The binder covers a largely hydrophobic patch on a bacterial VRR-NUC domain-containing protein. Aromatic and aliphatic side chains from strands, loops and a helix form this surface, with charged groups and exposed backbone around it.

Target: MAKQERLTEERVQINIVDYLKLQYPSALYTATMGGQFQRHYSQRLKAKRTGYLKGVSDLLIFEPNETYYGLFIELKKDKKSYPTKEQKIFIENALKRGYYAICCKGFDHCREIIDKYFNNEL

Starting binder, 76 residues: SDEENDRAIDRADRDARRELRRSDDPEVRRLGRTTHAIAGLARSFRDHVAWGIIVDALLEAHRRLRAAVAAERRRQ

A model of the two together, with the target as the first chain:
């Protein structure tokens, strides 16, 4: 039966992490579950523990392929969502350092990118 | 502390480069490249709010590298 509810960005993130655990169980990654800006040292430490950081991509995969040192994904729930300025800056910095970094829109797009990455097709 | 993280980055990268010079074991080489790459990322993001997350990933990659080296030595 087709799912009739729209998925939140958080649900898409959870589903992608579940996919990683099943398909690439030994991969080293960090899921930040979105981001918030921290202005104080104590808030920075709290954000560090919760994984929420301004501009940081939602999924940081630290497994190299033949071309790149890792795969960083900013995840949006659909095609109508766009990365913030800070998110674009993080992506650009990652690209300059030999990481593949991209904004993915929806579960299917993100899954396809992950599979292509591990098969050296990006 | 920040100083402990700086030392951990240097240690992990030193170990990674040493093992990449020495070992032909595919798993040791994979983890050596991973560890070296994360160390570079950690240095580049030293003033970024993501620094701690990147250092945590480095520490895990370094632990996996050490385990792979130990496994290699048991086979020799």

All structures and binding effects here are computed, and confirming them would take experiments.

The binder meets this surface with its second and third helices and the loop between them. Each mutant is built on the baseline, the best design so far. Residues belong to the binder unless marked as the target's.

## Mutant 1

In L41→M/D56→F/R64→E, L41 starts against target F72 and Y99, and D56 has no regular partner. R64 touches target L28 and hydrogen-bonds to the backbone of target S26. Against the baseline, the mutant is predicted to lose heavily on binding. No reliable complex emerges. Glutamate cannot donate arginine's hydrogen bond, one possible cause among three changes.

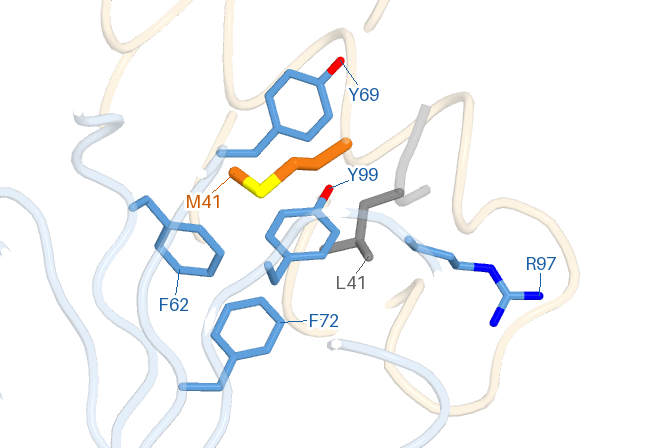
L41→M near target F72 and Y99, with the old side chain gray, the new one orange and target residues blue. In every panel, a dashed line is a polar contact in that particular model; some don't hold up in repeat predictions, and the text doesn't count them.

## Mutant 2

T34→S/S44→R/H48→Y changes residues that graze target F62 and P64, rest on target R97, and contact target F90, respectively. The computed verdict is greatly reduced binding, with no dependable placement. An arginine beside target R97 could bring both crowding and charge repulsion.

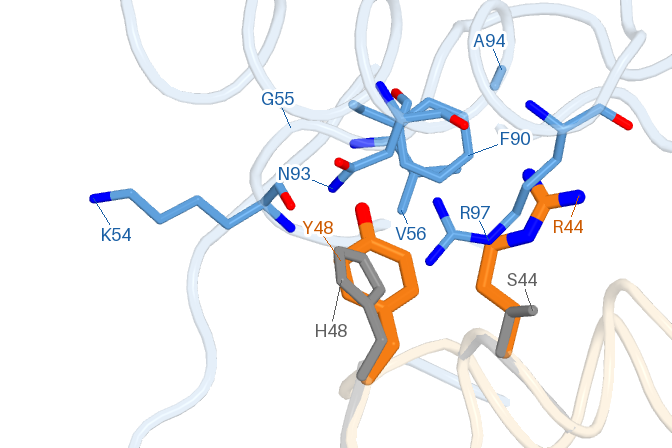
H48→Y and S44→R, overlaid on the baseline pose near target F90 and R97.

## Mutant 3

Before R30→A/A37→G/E60→K, R30 forms a salt bridge with target E63. A37 touches target Y69 and bonds through its backbone to target Y99, while E60 lies against target L28. The mutations are predicted to make a far looser binder. Its position becomes uncertain, perhaps partly because alanine cannot keep the salt bridge.

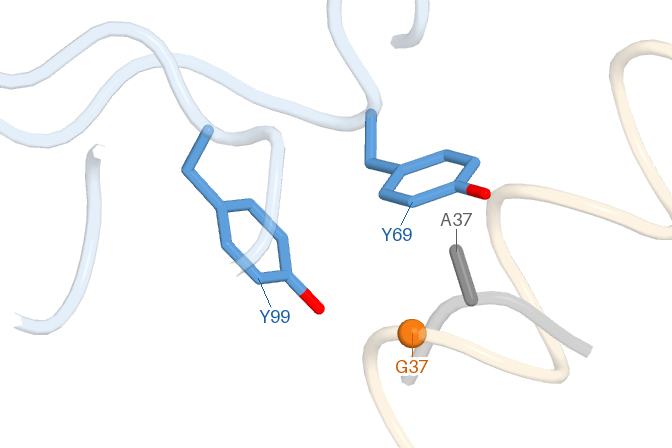
A37→G beside target Y69 and Y99.

## Mutant 4

T34→I/V49→T/R64→K alters the light contact with target F62 and P64, the packing of V49 on target L53, and the link to target S26 and L28. The mutant is predicted to lose to the baseline by a wide margin, and no convincing pose is found. Lysine keeps the positive charge but may lack arginine's reach and hydrogen-bonding geometry.

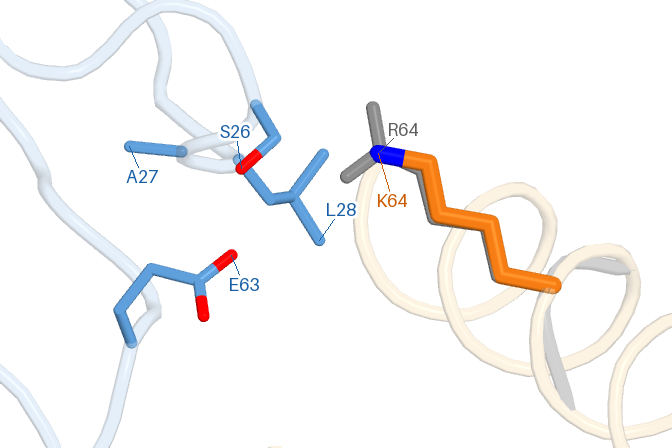
R64→K, overlaid on the baseline pose near target S26, L28 and E63.

## Mutant 5

H48→R/V49→F/R64→E replaces the loop residues touching target F90 and L53, along with the arginine at target S26. The predicted verdict is much weaker binding. The model cannot settle on a complex, so crowding in the loop cannot be separated from the charge reversal at 64.

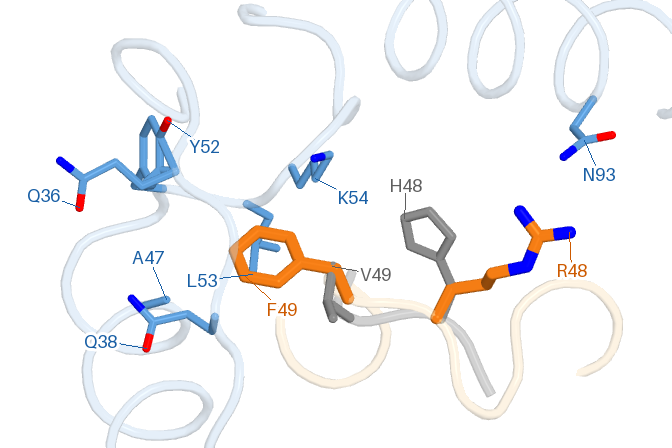
H48→R and V49→F, overlaid on the baseline pose near target Y52, L53 and K54.

## Mutant 6

In I38→F/A61→I/R64→K, I38 sits against target F62, A61 skims target L28, and R64 bonds to target S26. The result is expected to be a much looser binder, again without a trustworthy pose. Two larger side chains may overfill the interface, though all four mutants replacing R64 have now fared this way.

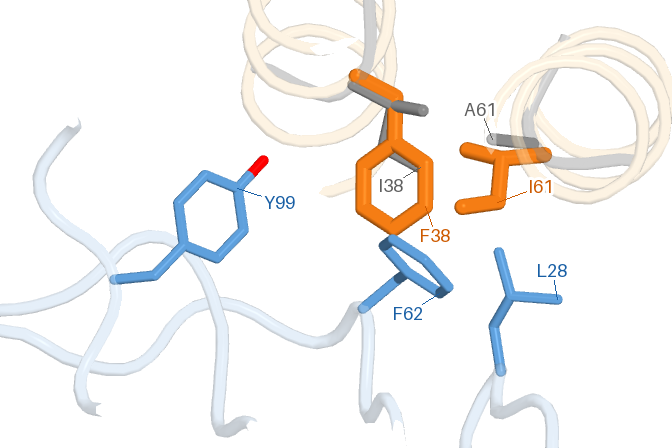
I38→F and A61→I, overlaid on the baseline pose near target L28, F62 and Y99.

## Mutant 7

T34→Q/S44→A/V49→G changes the threonine brushing target F62 and P64, the serine on target R97, and the valine on target L53. Against the baseline, the mutant is predicted to win on binding.

Q34 hydrogen-bonds to target E63 and the backbone of target F62, and packs against target L28 and P64. A44 still meets target R97, while G49 only brushes target Y52 and L53. Glutamine's longer reach and amide group plausibly help, although its effect is not isolated. All three mutations enter the baseline.

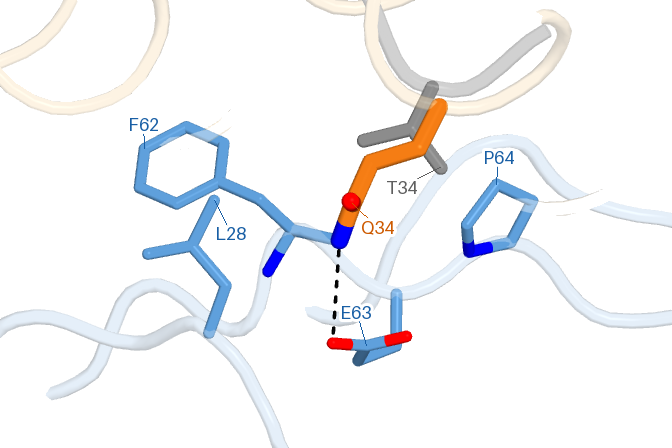
T34→Q among target L28, F62, E63 and P64.

## Mutant 8

Before F45→Y/A57→L/E60→L, F45 contacts target F90 and N93, A57 contacts target F62, and E60 contacts target L28. The computed verdict is sharply reduced binding.

Y45 exchanges target N93 for R97, and both leucines touch target L28, with L57 retaining target F62. However, I53 loses target L53, and R64 loses its bond to target S26. The added bulk may displace helix 3.

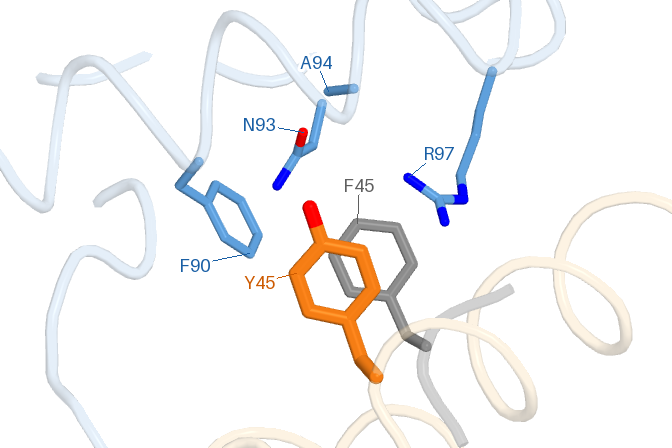
F45→Y near target F90, N93 and R97.

## Mutant 9

In S1→N/A37→G/R63→A, only A37 has steady contacts, with target Y69 and Y99. The mutations are predicted to make a far tighter binder.

G37 gives up target Y69 but keeps its backbone bond to target Y99, and I38 gains one to the same tyrosine. L41 now reaches target R97, and R64 forms a salt bridge with target E63. N1 and A63 remain without partners. Removing a methyl group may let helix 2 settle closer. Yet mutant 3 also carried G37, so any benefit depends on the accompanying residues. This mutant becomes the baseline.

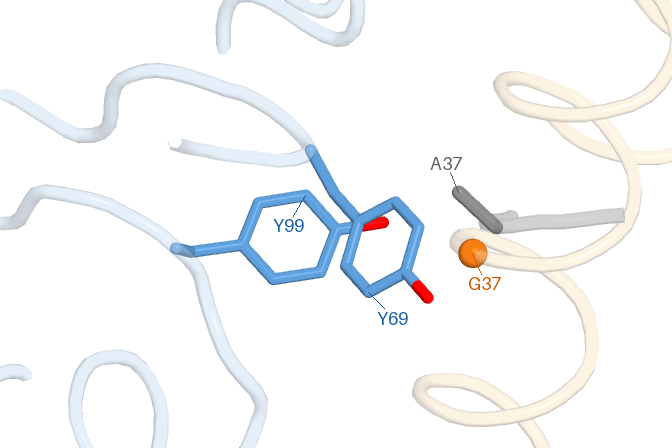
A37→G next to target Y69 and Y99.

## Mutant 10

R30→K/G40→E/A57→L affects the salt bridge to target E63, a backbone bond from G40 to target R97, and the contact with target F62. The mutant is predicted to lose to the baseline on binding.

The pose shifts. K30 keeps the bridge and touches target P64, L57 spreads across target L28, T30 and F62, and L41 gains target F62. E40, however, loses its hold on the target. As in mutant 8, leucine at 57 may add contacts at the expense of overall fit.

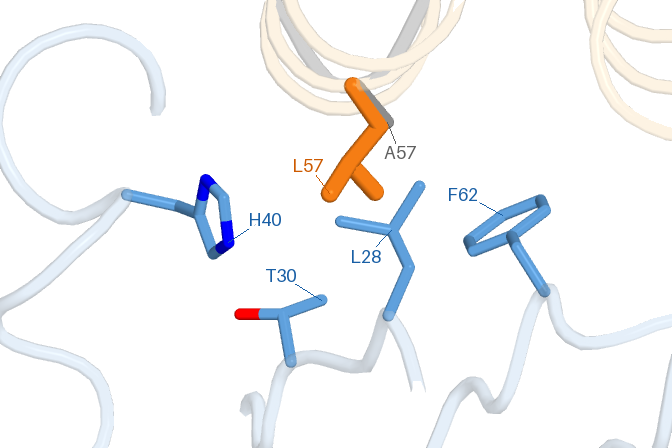
A57→L near target L28, T30 and F62, with the old binder overlaid on the new pose.

## Mutant 11

H36→Y/G49→L/A61→T enlarges three residues in faint contact with the target: H36 at Y69, G49 at Y52 and L53, and A61 at L28. The predicted verdict is reduced binding.

Y36 packs against target Y69 and L49 against target G51 and Y52, while T61 still only skims target L28. R64 loses its contacts with target S26, L28 and E63, which probably outweighs the extra packing.

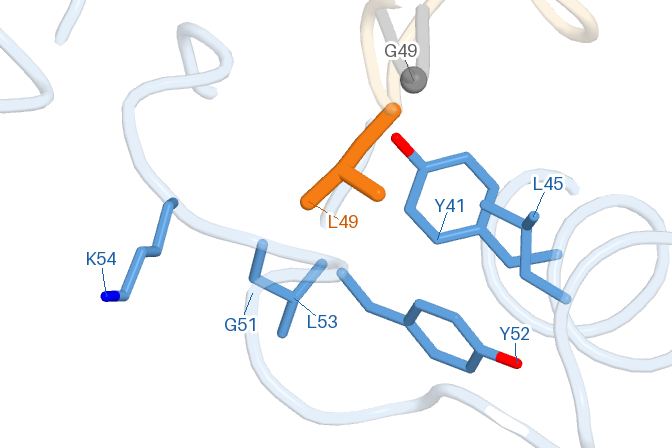
G49→L near target G51, Y52 and L53.

## Mutant 12

Before L41→A/A44→K/I53→L, L41 lies against target F72, R97 and Y99, A44 against target R97, and I53 against target T30. The mutations are expected to loosen binding greatly, and no credible complex remains. Alanine could leave a hydrophobic cavity, while lysine puts positive charge beside target R97, as arginine did in mutant 2.

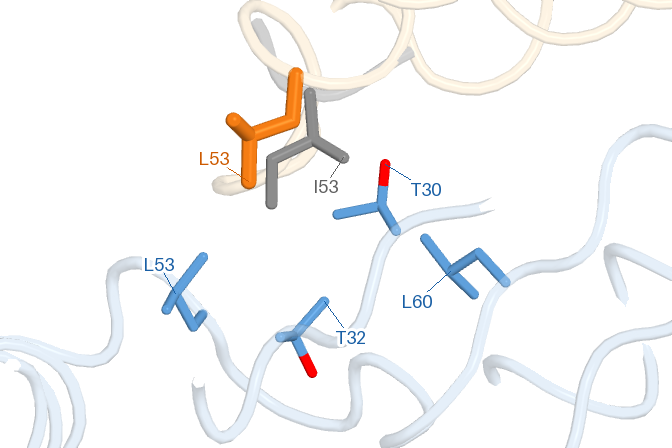
I53→L, overlaid on the baseline pose near target T30, T32 and L60.

## Mutant 13

R29→Q/Q34→T/A44→S changes an arginine with no steady partner and restores two starting residues. Q34 bonds to target F62 and E63 and touches target P64, while A44 meets target R97. Against the baseline, the mutant is predicted to bind less well.

T34 merely packs on target F62, S44 retains target R97, and Q29 stays free. R30 gains target P64, but R64 loses its salt bridge. The missing polar contacts support a role for glutamine at 34.

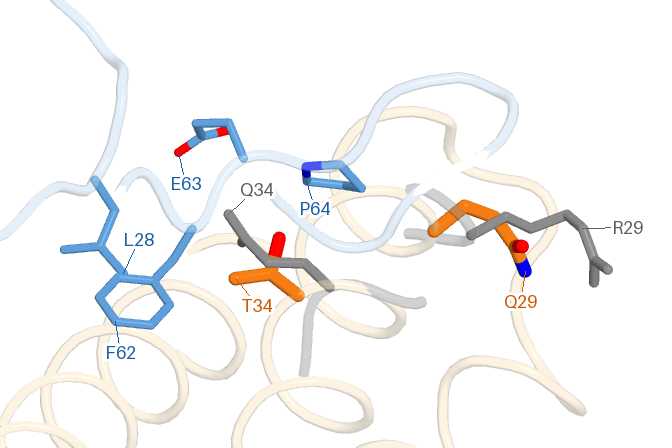
Q34→T and R29→Q, shown with target F62, E63 and P64.

## Mutant 14

R30→K/A44→Q/H48→V replaces partners of target E63, R97 and F90, respectively. The computed verdict is far weaker binding, with the placement unresolved. K30 kept its bridge in mutant 10, so suspicion falls more on the added bulk at 44 or the missing ring at 48.

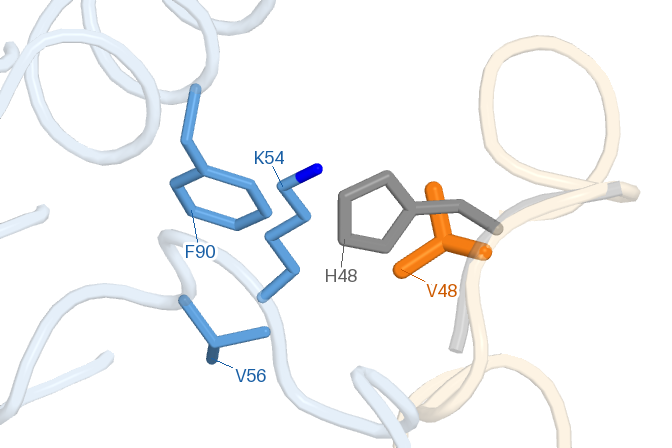
H48→V, overlaid on the baseline pose near target K54, V56 and F90.

## Mutant 15

In R17→E/H36→F/F45→L, R17 has no regular target contact, H36 grazes target Y69, and F45 rests on target F90 and N93. The predicted binder is neither appreciably tighter nor looser.

E17 stays free, F36 packs against target Y69, and I54 gains target F62. L45 keeps only target F90, and L41 loses target R97. Gains and losses may cancel, and the baseline stands.

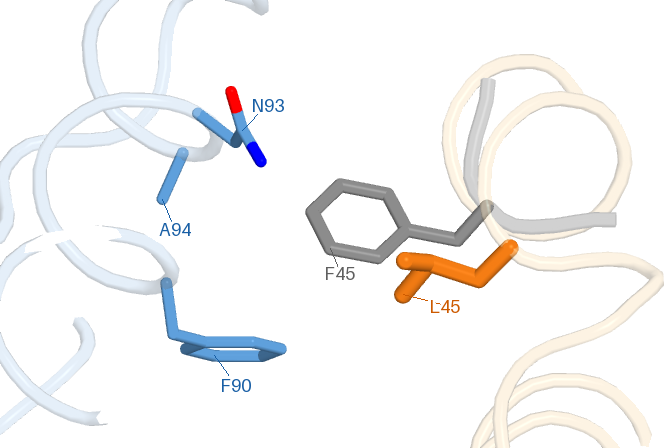
F45→L near target F90, N93 and A94.

## Mutant 16

R30→A/R33→Y/H36→Y alters the bridge to target E63, a hydrogen bond from R33 to the backbone of target N65, and the slight contact with target Y69. The mutant is predicted to fall far behind the baseline, and its pose is unreliable. Removing both arginines probably releases this target loop.

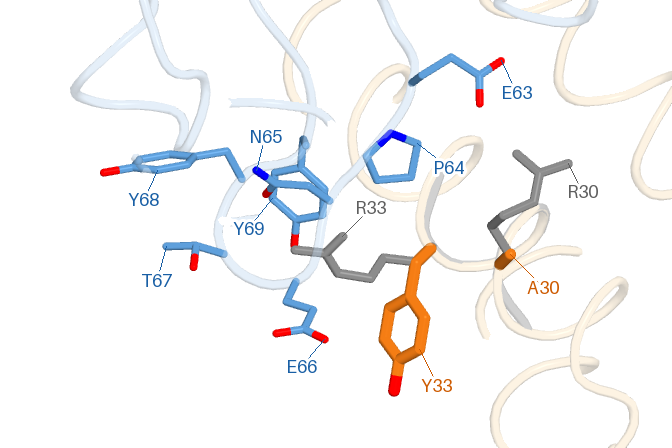
R33→Y and R30→A, overlaid on the baseline pose near target E63 and N65.

## Mutant 17

Before G37→L/F45→W/H48→L, the G37 backbone bonds to target Y99, F45 touches target F90 and N93, and H48 also touches target F90. The predicted verdict is greatly reduced binding, with no well-defined complex. Leucine at 37 could obstruct the approach to target Y99, though tryptophan's bulk or the loss of histidine may matter as much.

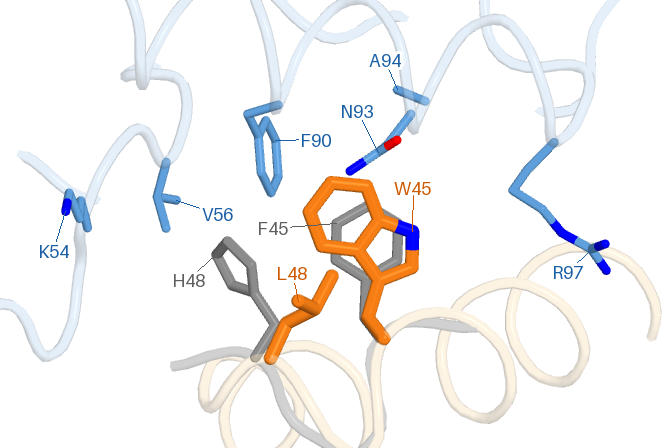
F45→W and H48→L, overlaid on the baseline pose near target F90, N93 and R97.

## The resulting design

The best design is mutant 9, carrying S1→N/T34→Q/A37→G/S44→A/V49→G/R63→A. It is predicted to bind far better than the starting binder, through a confidently modelled interface.

Final binder: NDEENDRAIDRADRDARRELRRSDDPEVRRLGRQTHGIAGLARAFRDHGAWGIIVDALLEAHARLRAAVAAERRRQ

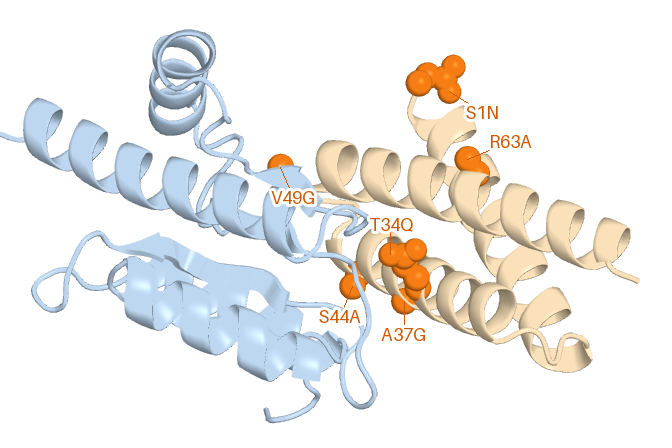
The whole final complex, with the target pale blue, the binder pale orange and side chains that differ from the start as orange spheres.

Because the mutations came in groups, preferences at single positions are inferences. The predictions favor a hydrophobic center, with I38 and A57 on target F62, L41 on target F72 and Y99, and I53 on target T30. Target F90 is covered by H48 and F45, and leucine at 45 appears tolerable alongside F36.

Around this center, they favor long polar side chains. R30, Q34 and R64 converge on target E63, while R33, Q34 and R64 bond to the target backbone at N65, F62 and S26. Small residues suit the close approaches: glycine at 37 and 40, where the binder backbone bonds to target Y99 and R97, and alanine at 44.

The predictions disfavor long or positively charged side chains at 44, added bulk at 49, 57 or 61, and replacement of R30, H48 or R64. Extra packing appears to be a poor trade when it costs the surrounding hydrogen bonds and salt bridges.